Editing a minibinder against a cupin barrel protein

The starting design was a helical minibinder of 66 residues, set against a Cupin 2 conserved barrel domain-containing protein from Eurotiomycetes. All structures and outcomes here were predicted by computer, and none was checked by experiment.

Target sequence: MSTEKYEISTRAECEKLVKDWGFSHVFTWTDSSNAHYPPHSHNGMTTHLIRRGSLTITYPEDNVKLHNGEIKKETFGVGDRIDVPAGKLHEVWIGPEGCEYVIGE

Starting binder sequence: STERRARYYERRLARMPRSDPAYDRIRDHLAQFYEEREYLRAQGYSEAETEAALAHFMSHLEAPPV

Modelled complex:
């Protein structure tokens, strides 16, 4: 759950913000409407700052362990920061307007 | 080089059946690579700076970025 919404400005300013957070590899990605990423994980912690559109994420391990098998999905939009811990399995659906986000790795 | 890598993906797309579940993703990500190259050049980066940034971008062409 995000406790803070960031002011969204130019791509370059958003990339600088993510670099200032301490991420060494920062780039901007755009996904087409309704793109789907099946469950996967990354070796390191990653952050994502949404500049346009939306995405929805679920954590299959949490669904089993914390939600009695119920799939809990959370949708994020412009100004949201989403952190995914290293090695944490997650599944993502891109919203109907696509999604542009700045990635920090 | 990122140009050599991009040509690899172009050839791979030419051989892939349109029904391959990865087809649309690879096509879209390759198109985004070319758009990113033009964006970086428009920002005034040198060829060397552009190549370094694109190499990092290319590493995510097949893997989920999020």

The binder's second and third helices met the target's strands around Phe27 and Trp29, while binder Glu36 formed a salt bridge with target Arg11. The binder's tail, Pro64 to Val66, lay along target Tyr37. This design was the first lead, and each variant was built on the lead current at the time.

With p.Ala55Glu and p.His56Tyr, the binder was predicted to hold the target about as firmly. In the third helix, position 55 made no lasting contact either way. His56 had touched target His25 and Phe27 and hydrogen-bonded to Glu105, whereas tyrosine engaged only His25, adding a hydrogen bond there.

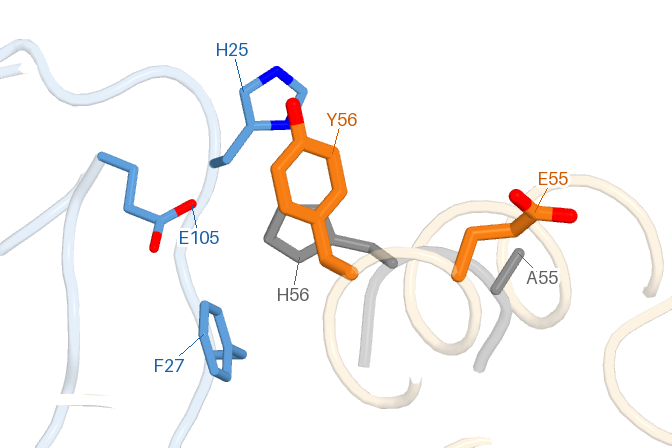
Edits p.His56Tyr and p.Ala55Glu, with old side chains gray, new ones orange, and target His25, Phe27 and Glu105 blue. Throughout, dashed lines are the polar contacts of just the one model drawn; the description keeps to bonds found in a majority of the models.

Applied to the tail, p.Pro65Ile yielded a binder predicted to match the current lead. Isoleucine kept proline's contacts with target Trp29 and Tyr37 and also reached Tyr101, suggesting that either nonpolar side chain suited this aromatic surface.

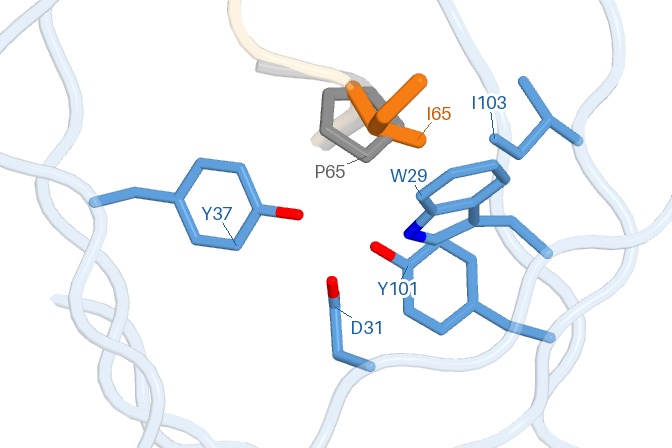
Edit p.Pro65Ile with target Trp29, Tyr37 and Tyr101.

The pair p.Gln32Ser and p.Phe57Trp read as a loss in predicted affinity. In the second helix, Ser32 kept the hydrogen bond to the target's Thr30 backbone but lost glutamine's packing against Trp29 and Thr30. Trp57 still met target Trp29 and added a bond to the Thr28 backbone. Either the lost packing or the bulkier ring could have been responsible.

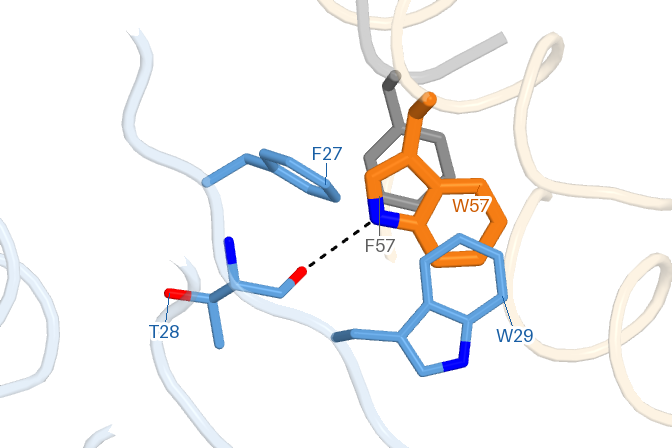
Edit p.Phe57Trp with target Phe27, Thr28 and Trp29.

When introduced alone, p.His56Asn had no appreciable effect on predicted binding. Asparagine only grazed target His25 and gave up Phe27 and Glu105, so the contacts of binder His56 appeared dispensable.

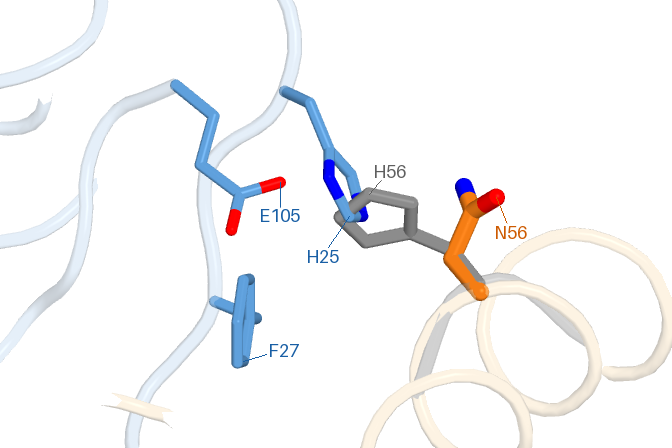
Edit p.His56Asn with target His25, Phe27 and Glu105.

Relative to the current lead, p.Phe57Met with p.Val66Glu greatly weakened the predicted association. Phe57 had rested against target Trp29, and Val66 among target Tyr37, His48, Val92 and Tyr101. The variant could not be placed reliably, leaving its contacts unknown. Burying a charge in valine's largely nonpolar pocket would plausibly be costly, though losing the ring at 57 may also have mattered.

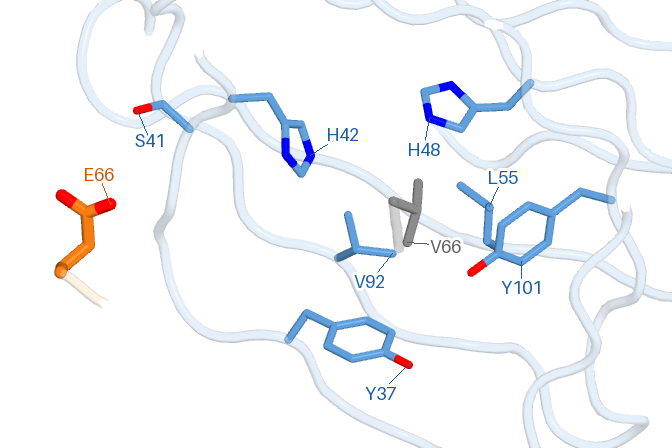
Edit p.Val66Glu, laid onto the earlier design's pose, with target Tyr37, His48, Val92 and Tyr101.

With p.Glu36Trp and p.Phe57Thr, the binder was predicted to hold the target far less firmly. Its position was again uncertain. The edits removed both the acid that had paired with target Arg11 and a ring that had met target Trp29, and their costs could not be separated.

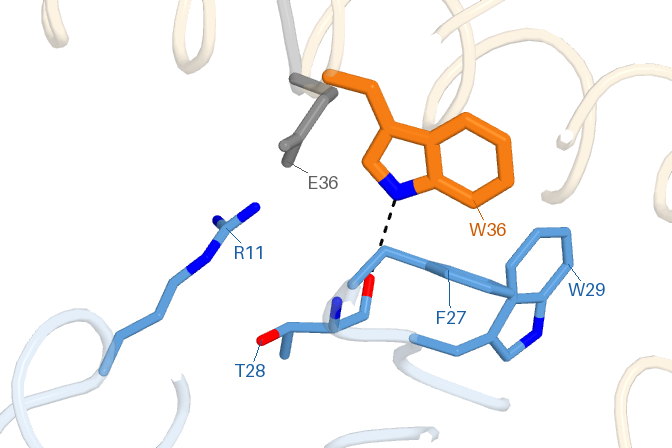
Edit p.Glu36Trp with target Arg11, Phe27, Thr28 and Trp29.

Applied together, p.His56Ser and p.His60Asp yielded a looser binder in the prediction. Ser56 merely brushed target His25. In the third helix, His60 had lain against target Phe27 and Trp29 and hydrogen-bonded to Glu105, and aspartate kept none of this. Since position 56 had tolerated a similar loss of contacts, the short acid at 60 was the likelier cause.

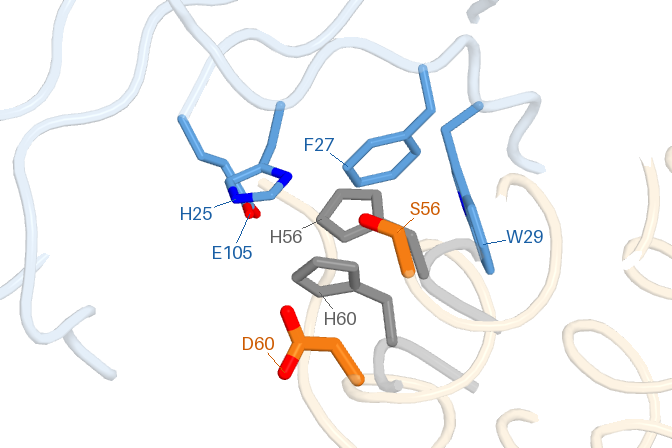
Edits p.His56Ser and p.His60Asp with target His25, Phe27, Trp29 and Glu105.

The pair p.Glu38Ile and p.Leu61Phe read as a gain in predicted affinity. Position 38 made no lasting target contact before or after. Leu61 had made none either, but phenylalanine reached target Trp29 from the third helix, while binder Gln32 lost touch with that ring. The new aromatic contact probably helped, although it was not tested alone. This variant became the current lead.

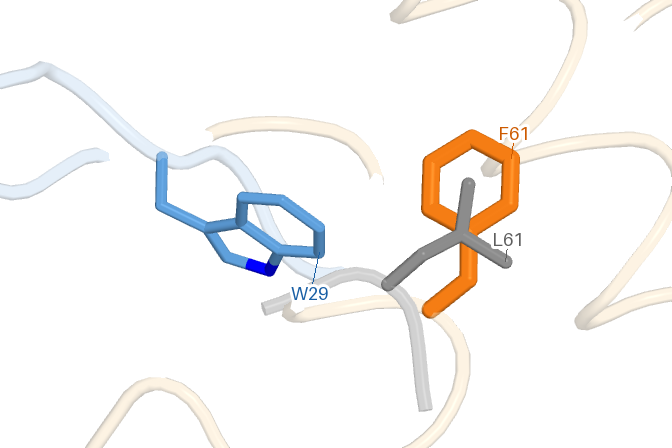
Edit p.Leu61Phe with target Trp29.

When introduced into this lead, p.Pro65Ile and p.Val66Ser impaired predicted binding. Ile65 traded target Tyr37 for Tyr101. Ser66 lost valine's packing with target His48 and Val92 and its backbone hydrogen bonds to His40 and His42. Binder His60 and Phe61 also left target Trp29, although binder Gln32 regained it and Phe57 reached target Phe27. Because p.Pro65Ile had earlier been neutral, a small polar serine underfilling the pocket seemed the better explanation.

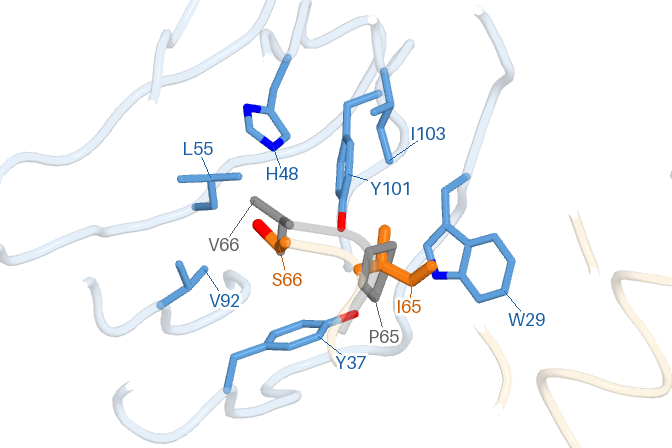
Edits p.Val66Ser and p.Pro65Ile with target Trp29, Tyr37, His48, Val92 and Tyr101.

Relative to the current lead, p.Asp28Leu with p.His29Met weakened the computed association. In the second helix, Leu28 touched target Ser32 but could not supply aspartate's hydrogen bond, and Met29 only skimmed target Trp29, where histidine had sat snugly. Either loss could have contributed.

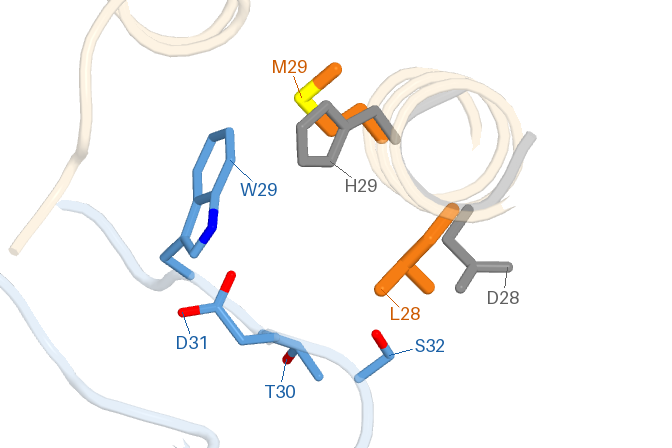
Edits p.Asp28Leu and p.His29Met with target Trp29 and Ser32.

With p.Asp28Gln and p.His56Tyr, the binder was expected to hold the target about as firmly. Gln28 preserved the hydrogen bond to target Ser32, suggesting that no charge was needed there. Tyr56 kept histidine's contacts with target Phe27 and Glu105 and added packing against His25 and Glu105, without evident benefit.

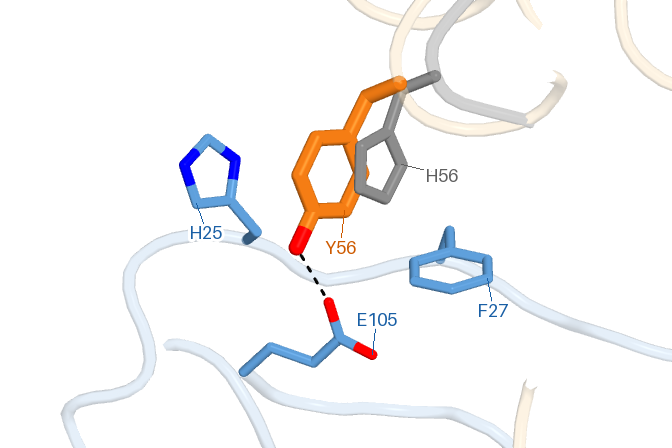
Edit p.His56Tyr with target His25, Phe27 and Glu105.

Applied to the current lead, p.Asp28Glu and p.His60Asn yielded a binder predicted to be far looser. Glu28 still bonded to target Ser32 but brought its negative charge near target Asp31. Asn60 lost target Phe27 and Trp29, and binder Phe61 also slipped off Trp29. Charge repulsion and lost ring packing may have compounded each other.

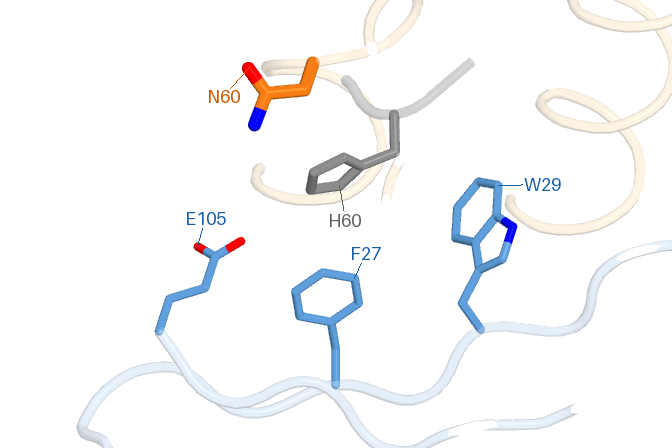
Edit p.His60Asn with target Phe27, Trp29 and Glu105.

The pair p.Asp28Gln and p.Val66Ile read as no real change in predicted affinity. Gln28 again bonded to target Ser32. Ile66 kept valine's packing and reached target Leu55, while losing a backbone hydrogen bond to His90. The pocket apparently accepted a slightly larger branched, nonpolar residue.

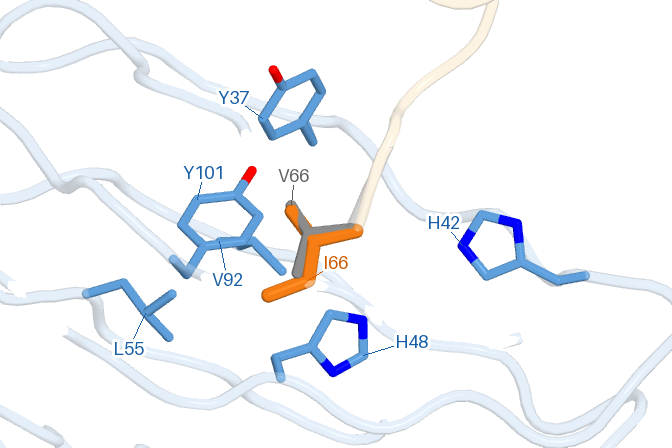
Edit p.Val66Ile with target Tyr37, His48, Leu55, Val92 and Tyr101.

When introduced together, p.Gln32Leu and p.Ser59Leu improved predicted binding. Leu32 gave up the hydrogen bond to the target's Thr30 backbone but lay against both Thr30 and Trp29. Position 59 had no lasting contact in either form, and binder Val66 lost backbone bonds to target His42 and His90. More nonpolar cover for Trp29 was a plausible reason, though neither edit was isolated. Both were carried forward.

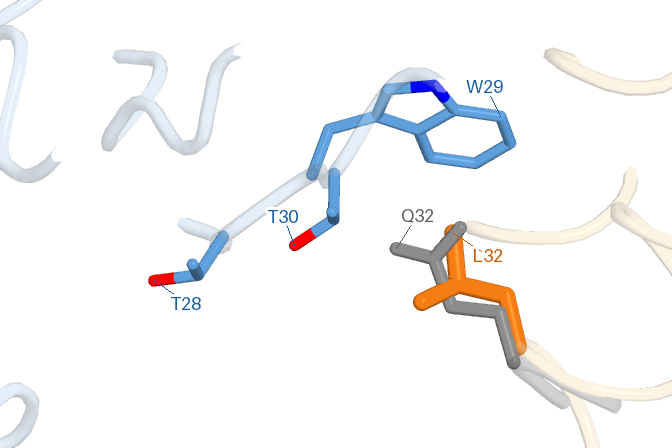
Edit p.Gln32Leu with target Thr28, Trp29 and Thr30.

Relative to that lead, p.His29Asn strengthened the predicted association. Asparagine touched target Trp29 as histidine had, so its own contacts did not explain the gain. Elsewhere, binder Arg25 settled against target Tyr37 and binder Pro65 against target Tyr101, perhaps because the smaller residue allowed a closer fit. This variant became the current lead.

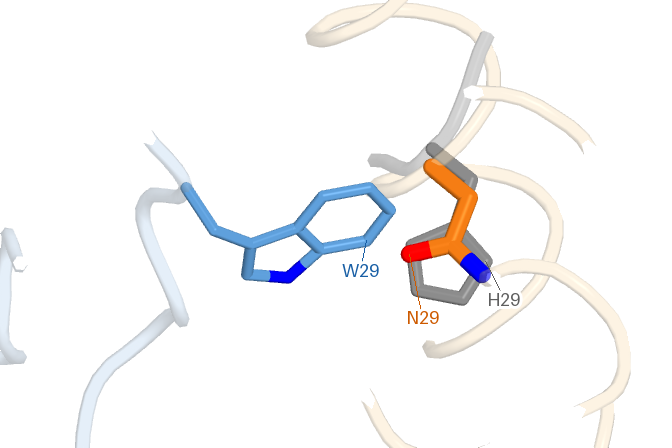
Edit p.His29Asn with target Trp29.

With p.His56Gln and p.Phe57Thr, the binder was predicted to hold the target less firmly. Gln56 left target Phe27 and Glu105 for His25, while Thr57 left target Trp29 for Phe27 and a hydrogen bond to His25. The second helix found new contacts, but binder Asp28 lost target Ser32, and the newly gained packing with target Tyr37 and Tyr101 disappeared. Removing the ring at 57 may have let the binder shift.

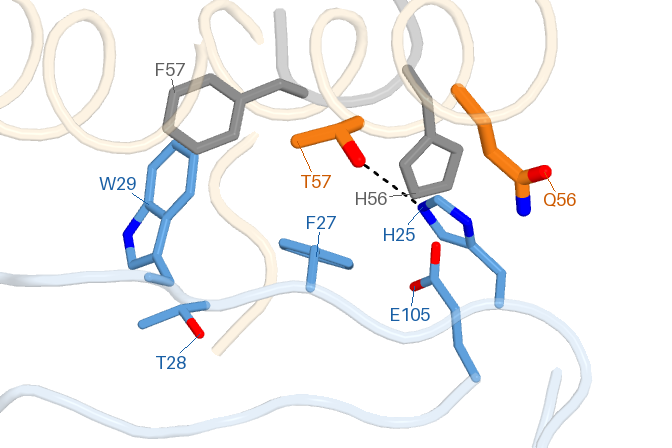
Edits p.His56Gln and p.Phe57Thr with target His25, Phe27, Trp29 and Glu105.

Applied to the current lead, p.Asn29Leu and p.His60Lys yielded a binder computed to be looser. Leu29 still met target Trp29, and Lys60 kept target Phe27 and Trp29 while turning the hydrogen bond with Glu105 into a salt bridge. These local contacts did not explain the loss. However, the packing of binder Arg25 with target Tyr37 and of binder Pro65 with target Tyr101, which had arrived with Asn29, was gone.

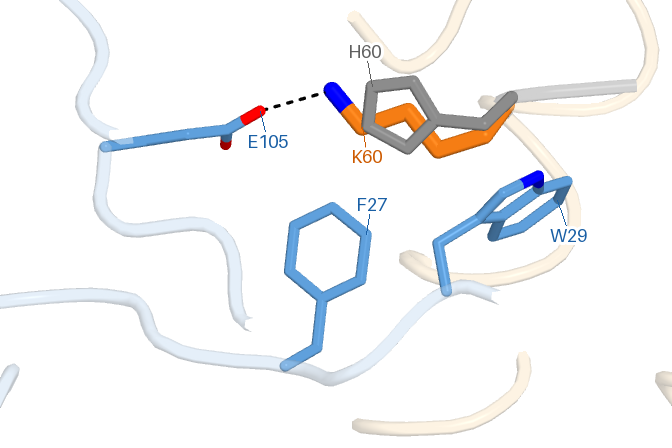
Edit p.His60Lys with target Phe27, Trp29 and Glu105.

The best design overall carried p.His29Asn, p.Gln32Leu, p.Glu38Ile, p.Ser59Leu and p.Leu61Phe. It was predicted to bind far better than the start, with a confidently modelled interface.

Final binder sequence: STERRARYYERRLARMPRSDPAYDRIRDNLALFYEERIYLRAQGYSEAETEAALAHFMLHFEAPPV

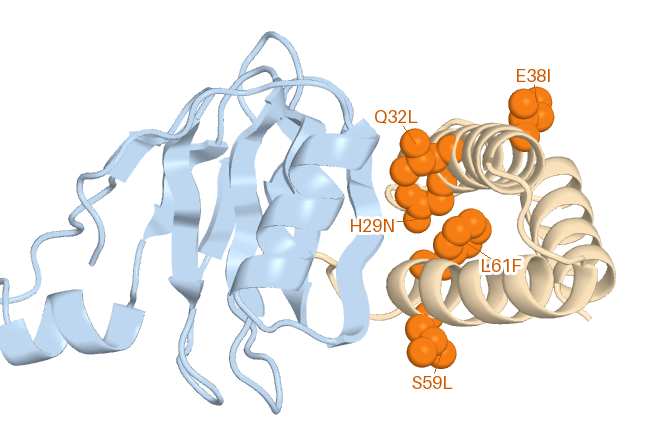
The final complex, with the target pale blue, the binder pale orange, and side chains that differ from the start as orange spheres.

The predictions favored a binder that surrounded target Trp29 with rings at Phe57, His60 and Phe61, a nonpolar Leu32 and a compact Asn29. Of these, only Asn29 was tested by a lone edit. In the tail, they favored proline or isoleucine at 65, and valine or isoleucine at 66 for the pocket lined by target Tyr37, His48, Val92 and Tyr101. The better designs also kept aspartate or glutamine at 28 to bond with target Ser32, and Glu36 opposite target Arg11, while position 56 was forgiving. The changes to avoid, all inferred from paired edits, were replacing Phe57 or His60, putting a polar or charged residue at 66, losing the hydrogen bond at 28, and bringing an acid close to target Asp31.